# Shaping a minibinder against a nuclear transport factor 2 family protein

The target, a nuclear transport factor 2 family protein from Cytophagales: MSTLEEIQLVEQRLREAMLGSNIEELDALLSDELLVTGPDGKLVGKADDLAAHRTGIVRIESMVPQETIIKILPETAVVFALMAMQGFIQDQAFAGLYRYTRVWSRQTGNWQIVAAHISPAT

The starting design, a 65-residue minibinder: SPSDGILTPDQVVGAWFFAFALLREAREEAEDDDDDDDDDEEEAEELLEEALDRLQAFIDALKNQ

Computed backbone of the complex, before any changes:
């Protein structure tokens, strides 16, 4: 399997884990060293993301990739994914377009996300 | 602006990251107590409920701007 095909597979695993709030899969796909940059410039980590899924505060009901760009580097891949998403935060519905940037690393022997950012895409 | 039930994309990202921050604060406060496991579980549940109340107030404020 090529590195590109491996990244496509872990990206699909990630989408399925987010849709199902599958904590075991998210725990496997997220590095313990994960940092996610927020809109106020603050950083959040893996425990924060898992907690949002575990509590049910964030529930994603639909994720449809619109555009995916994958850049392969040594032991690393950078993904830019435009996603159409629908779901809920607490009891408030949302729907829209969002751009994710994710950095995957294979340093531990398995692909894990070590950095990410999400922005509204309009 | 009325509360019509759908957040804008900017509001979604804001609320999502505010929820991350609130959940982190709740976990950190629960971990500040002694080694009594029963108190830790009950306190964690109470702190989560407080975080959810604060998140809802934040969302309501966004929708009323």
């Amino acid at each position: 399997m090529s590195t590109l095909e491996e990244i496509q597979l872990v990206e699909q695993r990630l989408r399925e884990a987010m849709l199902g709030s599958n904590i075991e899969e998210l725990d496997a796909l997220l590095s313990d060293e994960l940092l996610v940059t927020g809109p106020d410039g603050k950083l959040v980590g893996k425990a924060d993301d898992l907690a949002a899924h575990r509590t049910g505060i964030v529930r994603i009901e639909s994720m449809v990739p619109q555009e995916t760009i994958i850049k392969i580097l040594p032991e690393t891949a950078v993904v830019f994914a435009l996603m159409a998403m629908q779901g809920f935060i607490q009891d408030q519905a949302f729907a829209g377009l969002y751009r994710y940037t994710r950095v995957w690393s294979r340093q531990t022997g398995n692909w894990q996300i070590v950095a990410a950012h999400i922005s509204p895409a309009t | 602006s009325p509360s019509d039930g759908i957040l804008t994309p900017d509001q979604v990202v804001g609320a999502w990251f505010f929820a991350f921050a609130l959940l982190r604060e709740a976990r950190e406060e629960a971990e500040d107590d002694d080694d009594d496991d029963d108190d830790d579980e009950e306190e964690a549940e109470e702190l989560l409920e407080e975080a959810l109340d604060r998140l809802q107030a934040f969302i309501d404020a966004l929708k009323n701007q």

The target's site combines nonpolar strand residues, including V36, V44, F94 and I118, with a helix bearing acidic D48 and D49. The binder lays its first helix across this surface, its N-terminal loop beside target Q92 to F94, and its second helix against target T55, I57 and Q92.

Every complex here is a computed model, and every outcome a prediction rather than a measurement. Each step alters the best design so far, called the parent.

## 1. I6→P

Problem: What does proline do in the binder's N-terminal loop?

Solution: I6→P is predicted to be harmless, and the parent stays. Isoleucine rests on target F94, whereas proline only grazes target A93, so that packing seems dispensable.

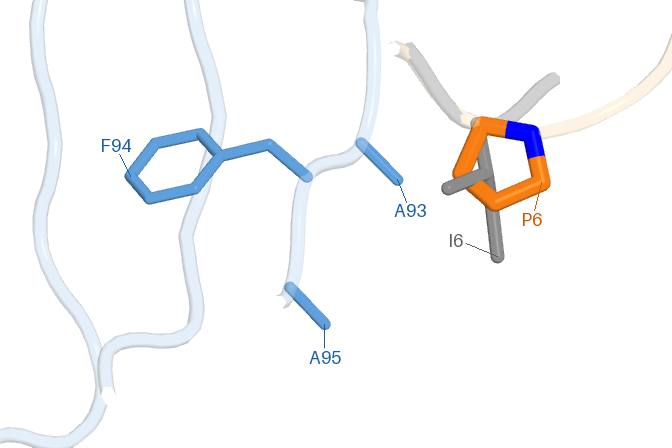
I6→P beside target A93, F94 and A95, with the old side chain gray, the new one orange and target residues blue. Throughout, dashed lines are the polar contacts of just the one model drawn; some don't hold up in repeat predictions, and the text doesn't count them.

## 2. F17→G + F20→L

Problem: What follows when the first helix gives up two aromatic rings?

Solution: F17→G + F20→L comes out behind in the prediction. Binder F17 covers target V36 to P39, V44 and I118, while glycine merely brushes target D40. Binder L20 keeps target V44 but loses D48, D49 and A52. Removing the broad packing at position 17 is a plausible cause, though neither change is isolated.

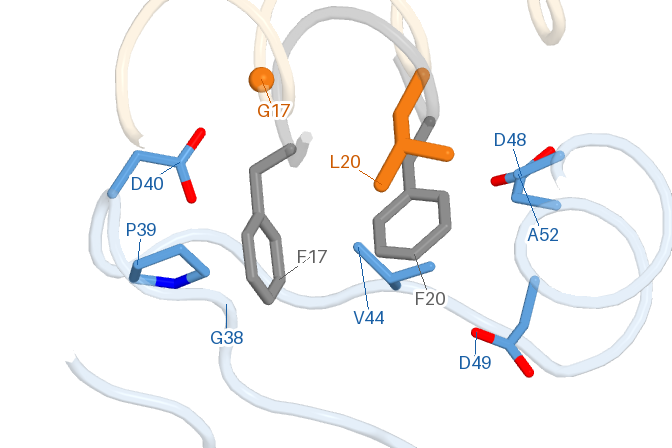
F17→G + F20→L near target P39, D40, V44 and D48.

## 3. L48→F + L55→F

Problem: How do two phenylalanines fare on the second helix?

Solution: L48→F + L55→F is a predicted loss. Binder F48 keeps target T55 and adds I57, and binder F55 settles against target I89 and Q90, which leucine scarcely reaches. These added contacts do not explain the result.

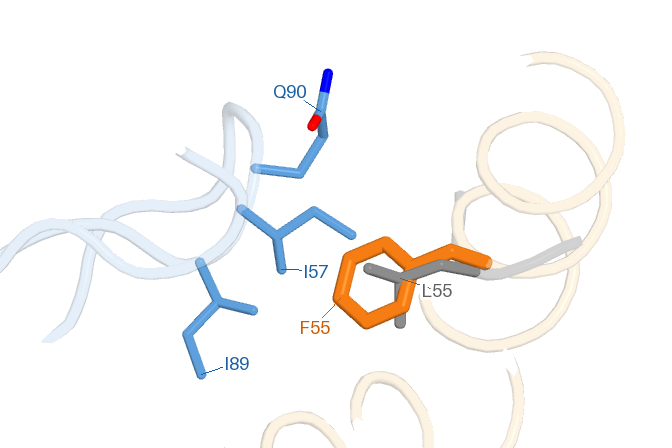
L55→F beside target I57, I89 and Q90.

## 4. V12→W + K63→S

Problem: What if position 12 in the first helix grows while 63 in the second shrinks?

Solution: With V12→W + K63→S, predicted affinity falls. Tryptophan keeps target F94 and Y98 and reaches M85, I89 and I118, but binder W16 loses target M85. Serine gives up the hydrogen bond to target Q92. The tryptophans, a helical turn apart, may compete for room, although either change could be responsible.

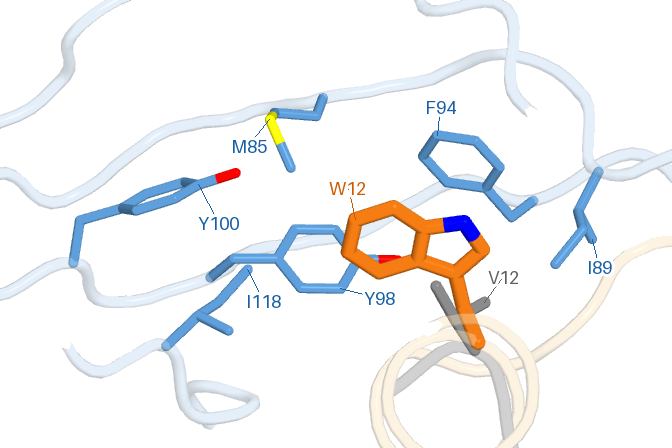
V12→W among target M85, I89, F94, Y98 and I118.

## 5. F17→I + L23→I + R27→T

Problem: How does the first helix take three beta-branched residues?

Solution: F17→I + L23→I + R27→T brings a large predicted loss. In the parent, F17 covers the patch around target V36, L23 meets target A51, A52 and I57, and R27 forms a salt bridge with target D48. The variant cannot be placed reliably, so its contacts are unknown. Branching next to the backbone tends to disfavor helices, which may contribute.

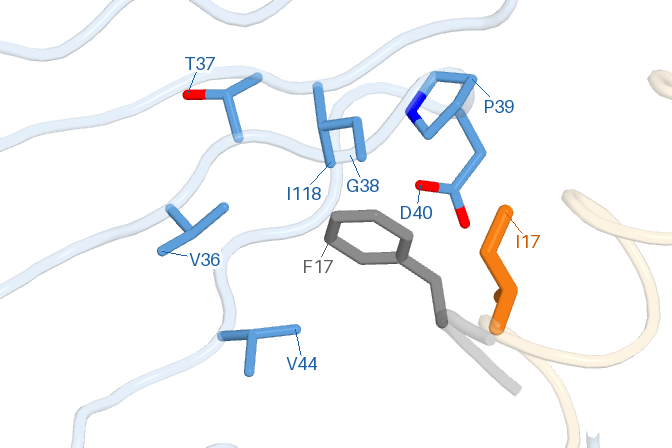
F17→I with target V36, P39, V44 and I118.

## 6. W16→Y

Problem: What does a different aromatic residue do midway along the first helix?

Solution: W16→Y is predicted to be harmful. Tryptophan lies against target V58, I60 and M85; tyrosine retains only V58 of these and hydrogen-bonds to target D49. The polar bond apparently cannot replace the larger ring system's hydrophobic coverage.

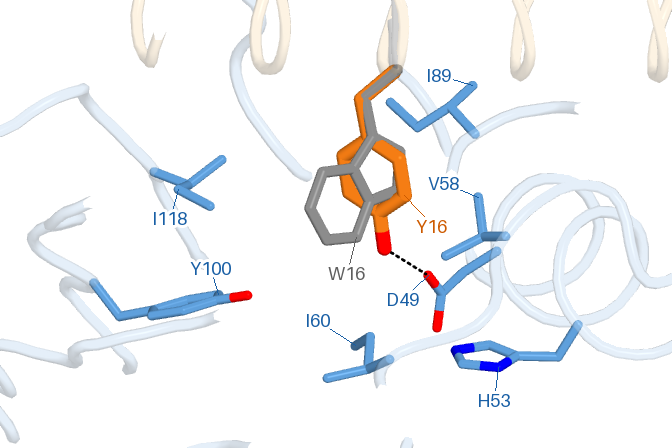
W16→Y near target D49, V58 and I60.

## 7. V12→A

Problem: What happens when binder position 12 is trimmed to a methyl group?

Solution: V12→A is a predicted gain and becomes the parent. Alanine still touches target F94 and Y98. Nearby, binder I6, L7 and P9 gain target A93, F94 and G96 respectively, though binder W16 loses target I60. A smaller side chain may let the loop settle against the target strand.

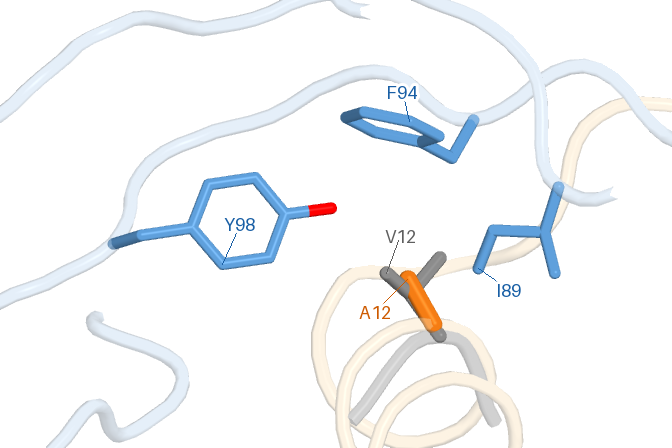
V12→A beside target I89, F94 and Y98.

## 8. D10→E + F20→L

Problem: How does the first helix respond to a longer acid and a smaller hydrophobe?

Solution: D10→E + F20→L comes out ahead in the prediction, and both changes carry forward. Glutamate keeps target P120. Leucine holds target V44 and D48 but releases D49 and A52, while binder W16 regains target I60 and loses M85, I89 and F94. The contacts neither explain the gain nor assign the credit. Since L20 is acceptable here, F17→G looks the likelier culprit in step 2.

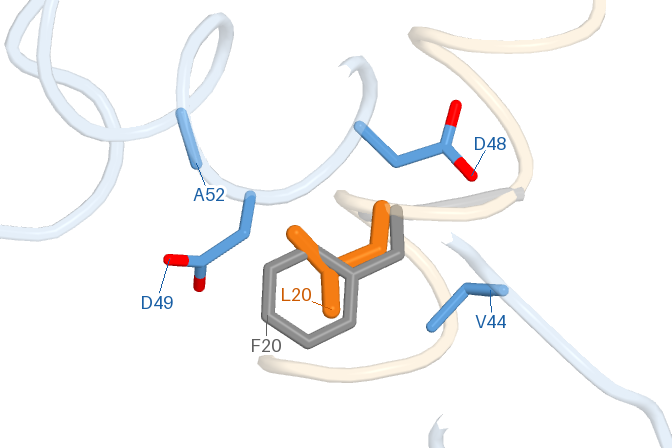
F20→L near target V44, D48, D49 and A52.

## 9. I6→P

Problem: What does the loop proline do in this parent?

Solution: I6→P leaves predicted affinity about level and is not kept. Both residues lie against target A93 and F94, which seem to accept either nonpolar shape.

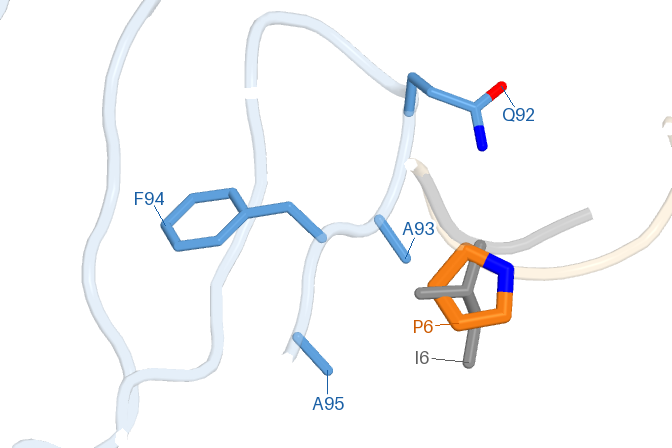
I6→P alongside target Q92 to A95.

## 10. S3→K

Problem: What comes of a positive charge near the binder's N-terminus?

Solution: S3→K is neutral in the prediction, so the parent stands. Neither residue makes lasting contact with the target, leaving the charge no evident partner.

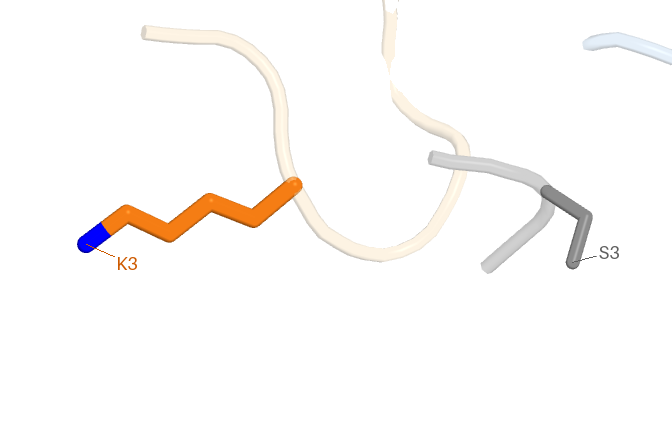
S3→K, with the old binder superimposed on the new pose and no target residue near enough to draw.

## 11. I6→K + L20→Y + Q56→F

Problem: What results from a loop lysine and a new aromatic ring on each helix?

Solution: I6→K + L20→Y + Q56→F is expected to be a weaker binder. Lysine keeps target A93 but loses F94. Tyrosine adds target A52 and a hydrogen bond to target D49, while position 56 still only skims target Q92. No single change can be blamed, but as in step 6, bonding to target D49 guarantees no gain.

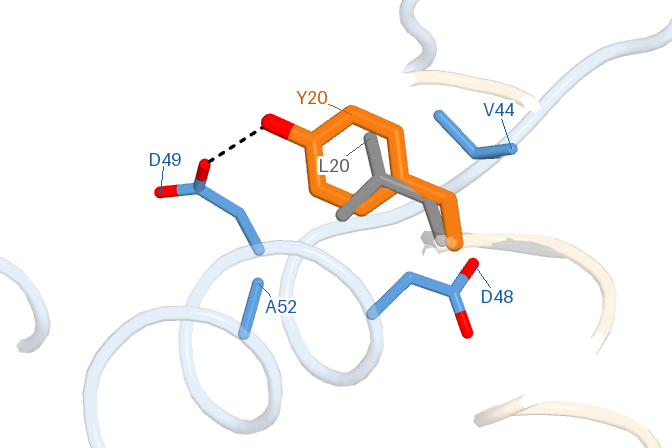
L20→Y near target V44, D48, D49 and A52.

## 12. S3→D + L23→R + I59→E

Problem: What if charges enter the loop and both helices?

Solution: Predicted affinity falls sharply with S3→D + L23→R + I59→E. The parent's L23 sits against target A51, A52 and I57, its I59 meets target Q92, and its S3 has no stable partner. No trustworthy complex emerges for the variant. Putting arginine against a nonpolar patch is one possible cost.

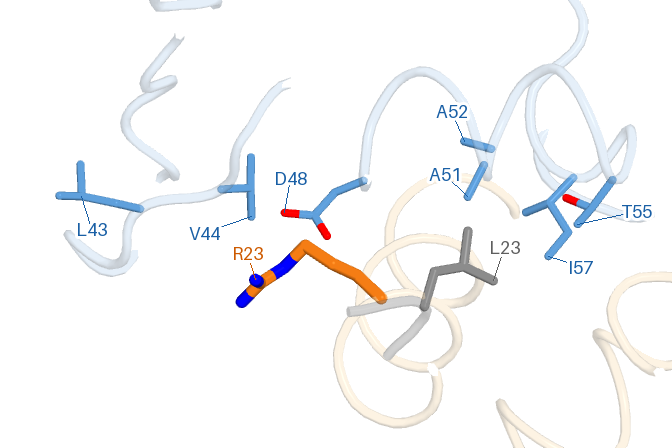
L23→R, with the variant superimposed on the parent's pose, near target A51, A52 and I57.

## 13. L7→F + G14→D + R at position 52

Problem: How does L7→F + G14→D + L52→R fare, with its aromatic loop residue and a new charge on each helix?

Solution: The trio is predicted to be helpful and becomes the parent. Binder F7 keeps target Q92 and F94, and its backbone now hydrogen-bonds to that of target A95 as well as A93. Binder R52 retains target I57 and gains backbone-mediated hydrogen bonds with target T55 and Q90; arginine offers both a nonpolar stem and a polar tip. Binder Q56 also bonds to target Q90, while D14, like glycine, hardly reaches target P39. Longer strand pairing and a better anchored second helix may both contribute.

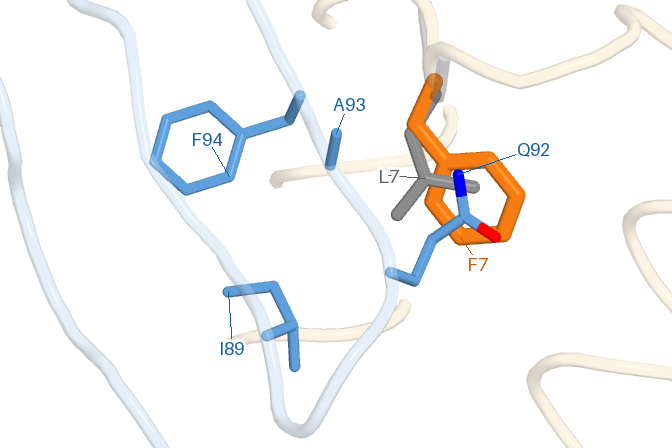
L7→F beside target I89, Q92, A93 and F94.

## 14. I6→P + D53→R

Problem: What does the loop proline do alongside a charge reversal on the second helix?

Solution: I6→P + D53→R roughly ties in the prediction, and neither is retained. Position 6 keeps target F94 and trades A95 for A93. Position 53 has no steady hold on the target with either charge.

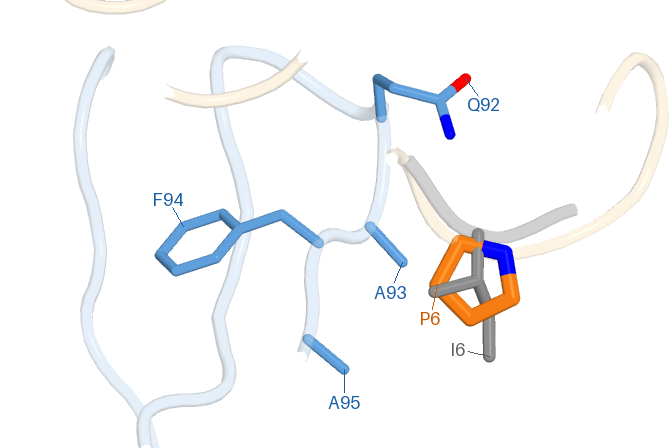
I6→P next to target Q92, A93, F94 and A95.

## 15. F7→V + R27→I + R52→F

Problem: What happens when the loop's ring goes and two arginines turn nonpolar?

Solution: F7→V + R27→I + R52→F comes out far behind in the prediction. Valine loses the backbone bond to target A95, isoleucine loses target A47 and the salt bridge to D48, and phenylalanine keeps target I57 without bonding to T55 or Q90. Polar links vanish from the loop and both helices, so the cost may be shared.

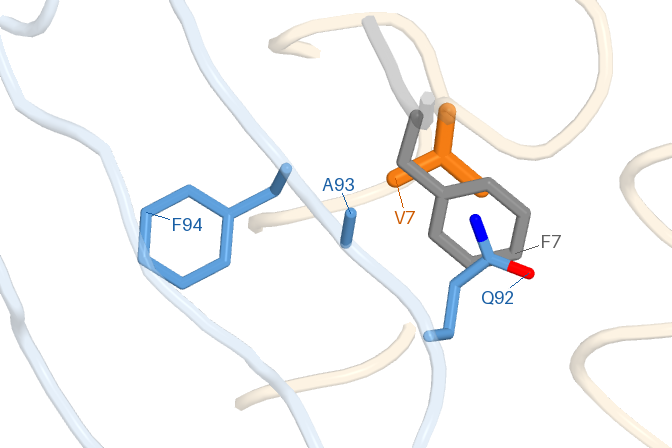
F7→V beside target Q92, A93 and F94.

## 16. D38→E + E46→R

Problem: What follows from altering charged residues in the binder's connecting loop and second helix?

Solution: D38→E + E46→R makes little predicted difference, and the parent remains. Neither position engages the target consistently, before or after.

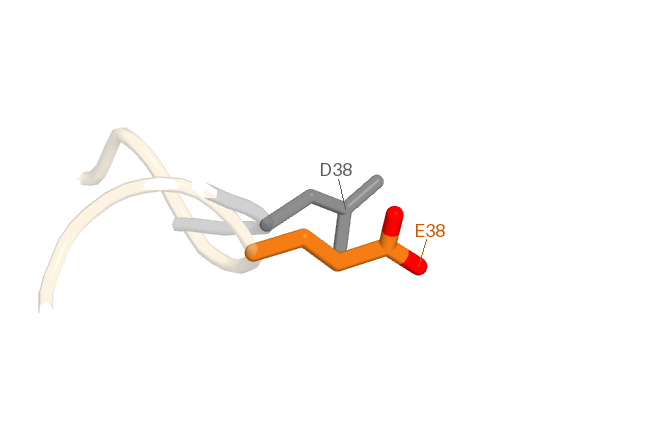
D38→E, with no target residue close enough to show.

## 17. F7→V + R24→V

Problem: How do valines fare in the loop and the first helix?

Solution: F7→V + R24→V is expected to be a much weaker binder. Position 7 again loses its bond to target A95. Binder V24 still touches target D48 but forfeits that salt bridge, the packing against target V44 and the hydrogen bond to target L43's backbone. Either change could matter, since F7→V has appeared only together with the removal of an arginine.

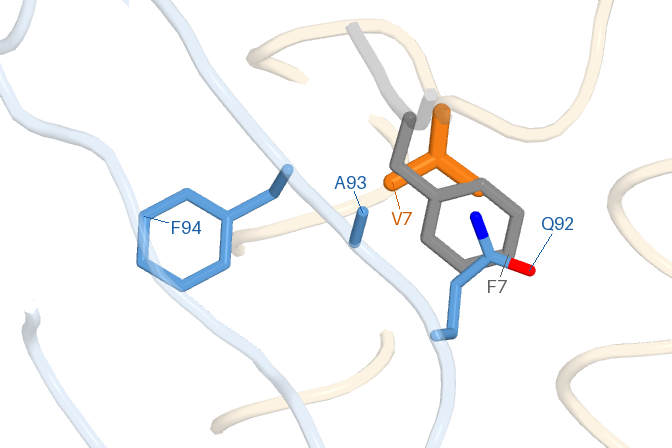
F7→V near target Q92, A93 and F94.

## 18. K63→L

Problem: What does leucine do at the end of the second helix?

Solution: K63→L is predicted to be harmless but is not adopted. Packing against target Q92 replaces a hydrogen bond to it, suggesting that this bond is not essential.

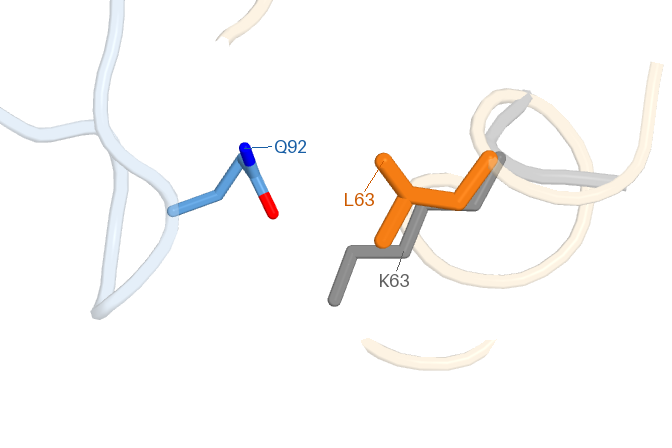
K63→L beside target Q92.

## The best design and what the target wants

The design from step 13 is best overall and comes out far ahead of the start in the prediction. It carries L7→F + D10→E + V12→A + G14→D + F20→L + L52→R.

Its sequence: SPSDGIFTPEQAVDAWFFALALLREAREEAEDDDDDDDDDEEEAEELLEEARDRLQAFIDALKNQ

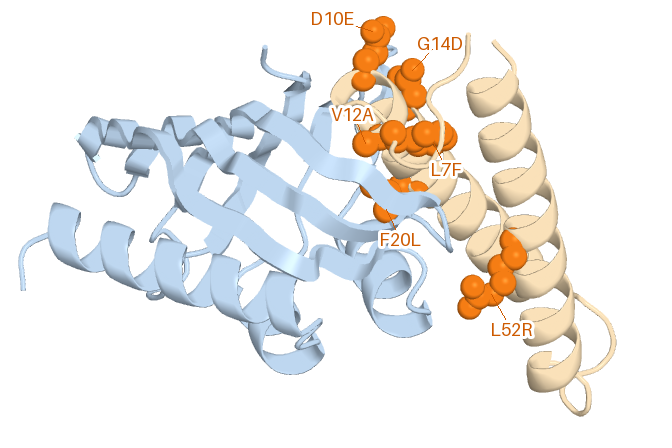
The final complex, with the target pale blue, the binder pale orange and side chains that differ from the start as orange spheres.

The predictions favor a first helix with a hydrophobic face: large aromatic W16 against target V58, I60 and I89, F17 over target V36 to P39, V44 and I118, and leucines at 20 and 23 against target V44 and A51 respectively. Binder position 12 does best small, beside target F94 and Y98. The preferences at 12 and 16 rest on single changes; the others are inferred from combinations.

Around that face, the predictions favor polar anchors: binder R24 and R27 paired with target D48, binder R52 bonded to target T55 and Q90, and a loop carrying F7 whose backbone pairs with target A93 and A95. Binder positions 3, 38, 46 and 53 appear permissive, and proline at 6 and leucine at 63 are tolerated.

The predictions argue against bulk at binder position 12, phenylalanines at 48 and 55 together, smaller residues at 16 or 17, charge at 23, and stripping away the anchoring arginines or the ring at 7. Extra contacts alone do not reliably raise predicted affinity.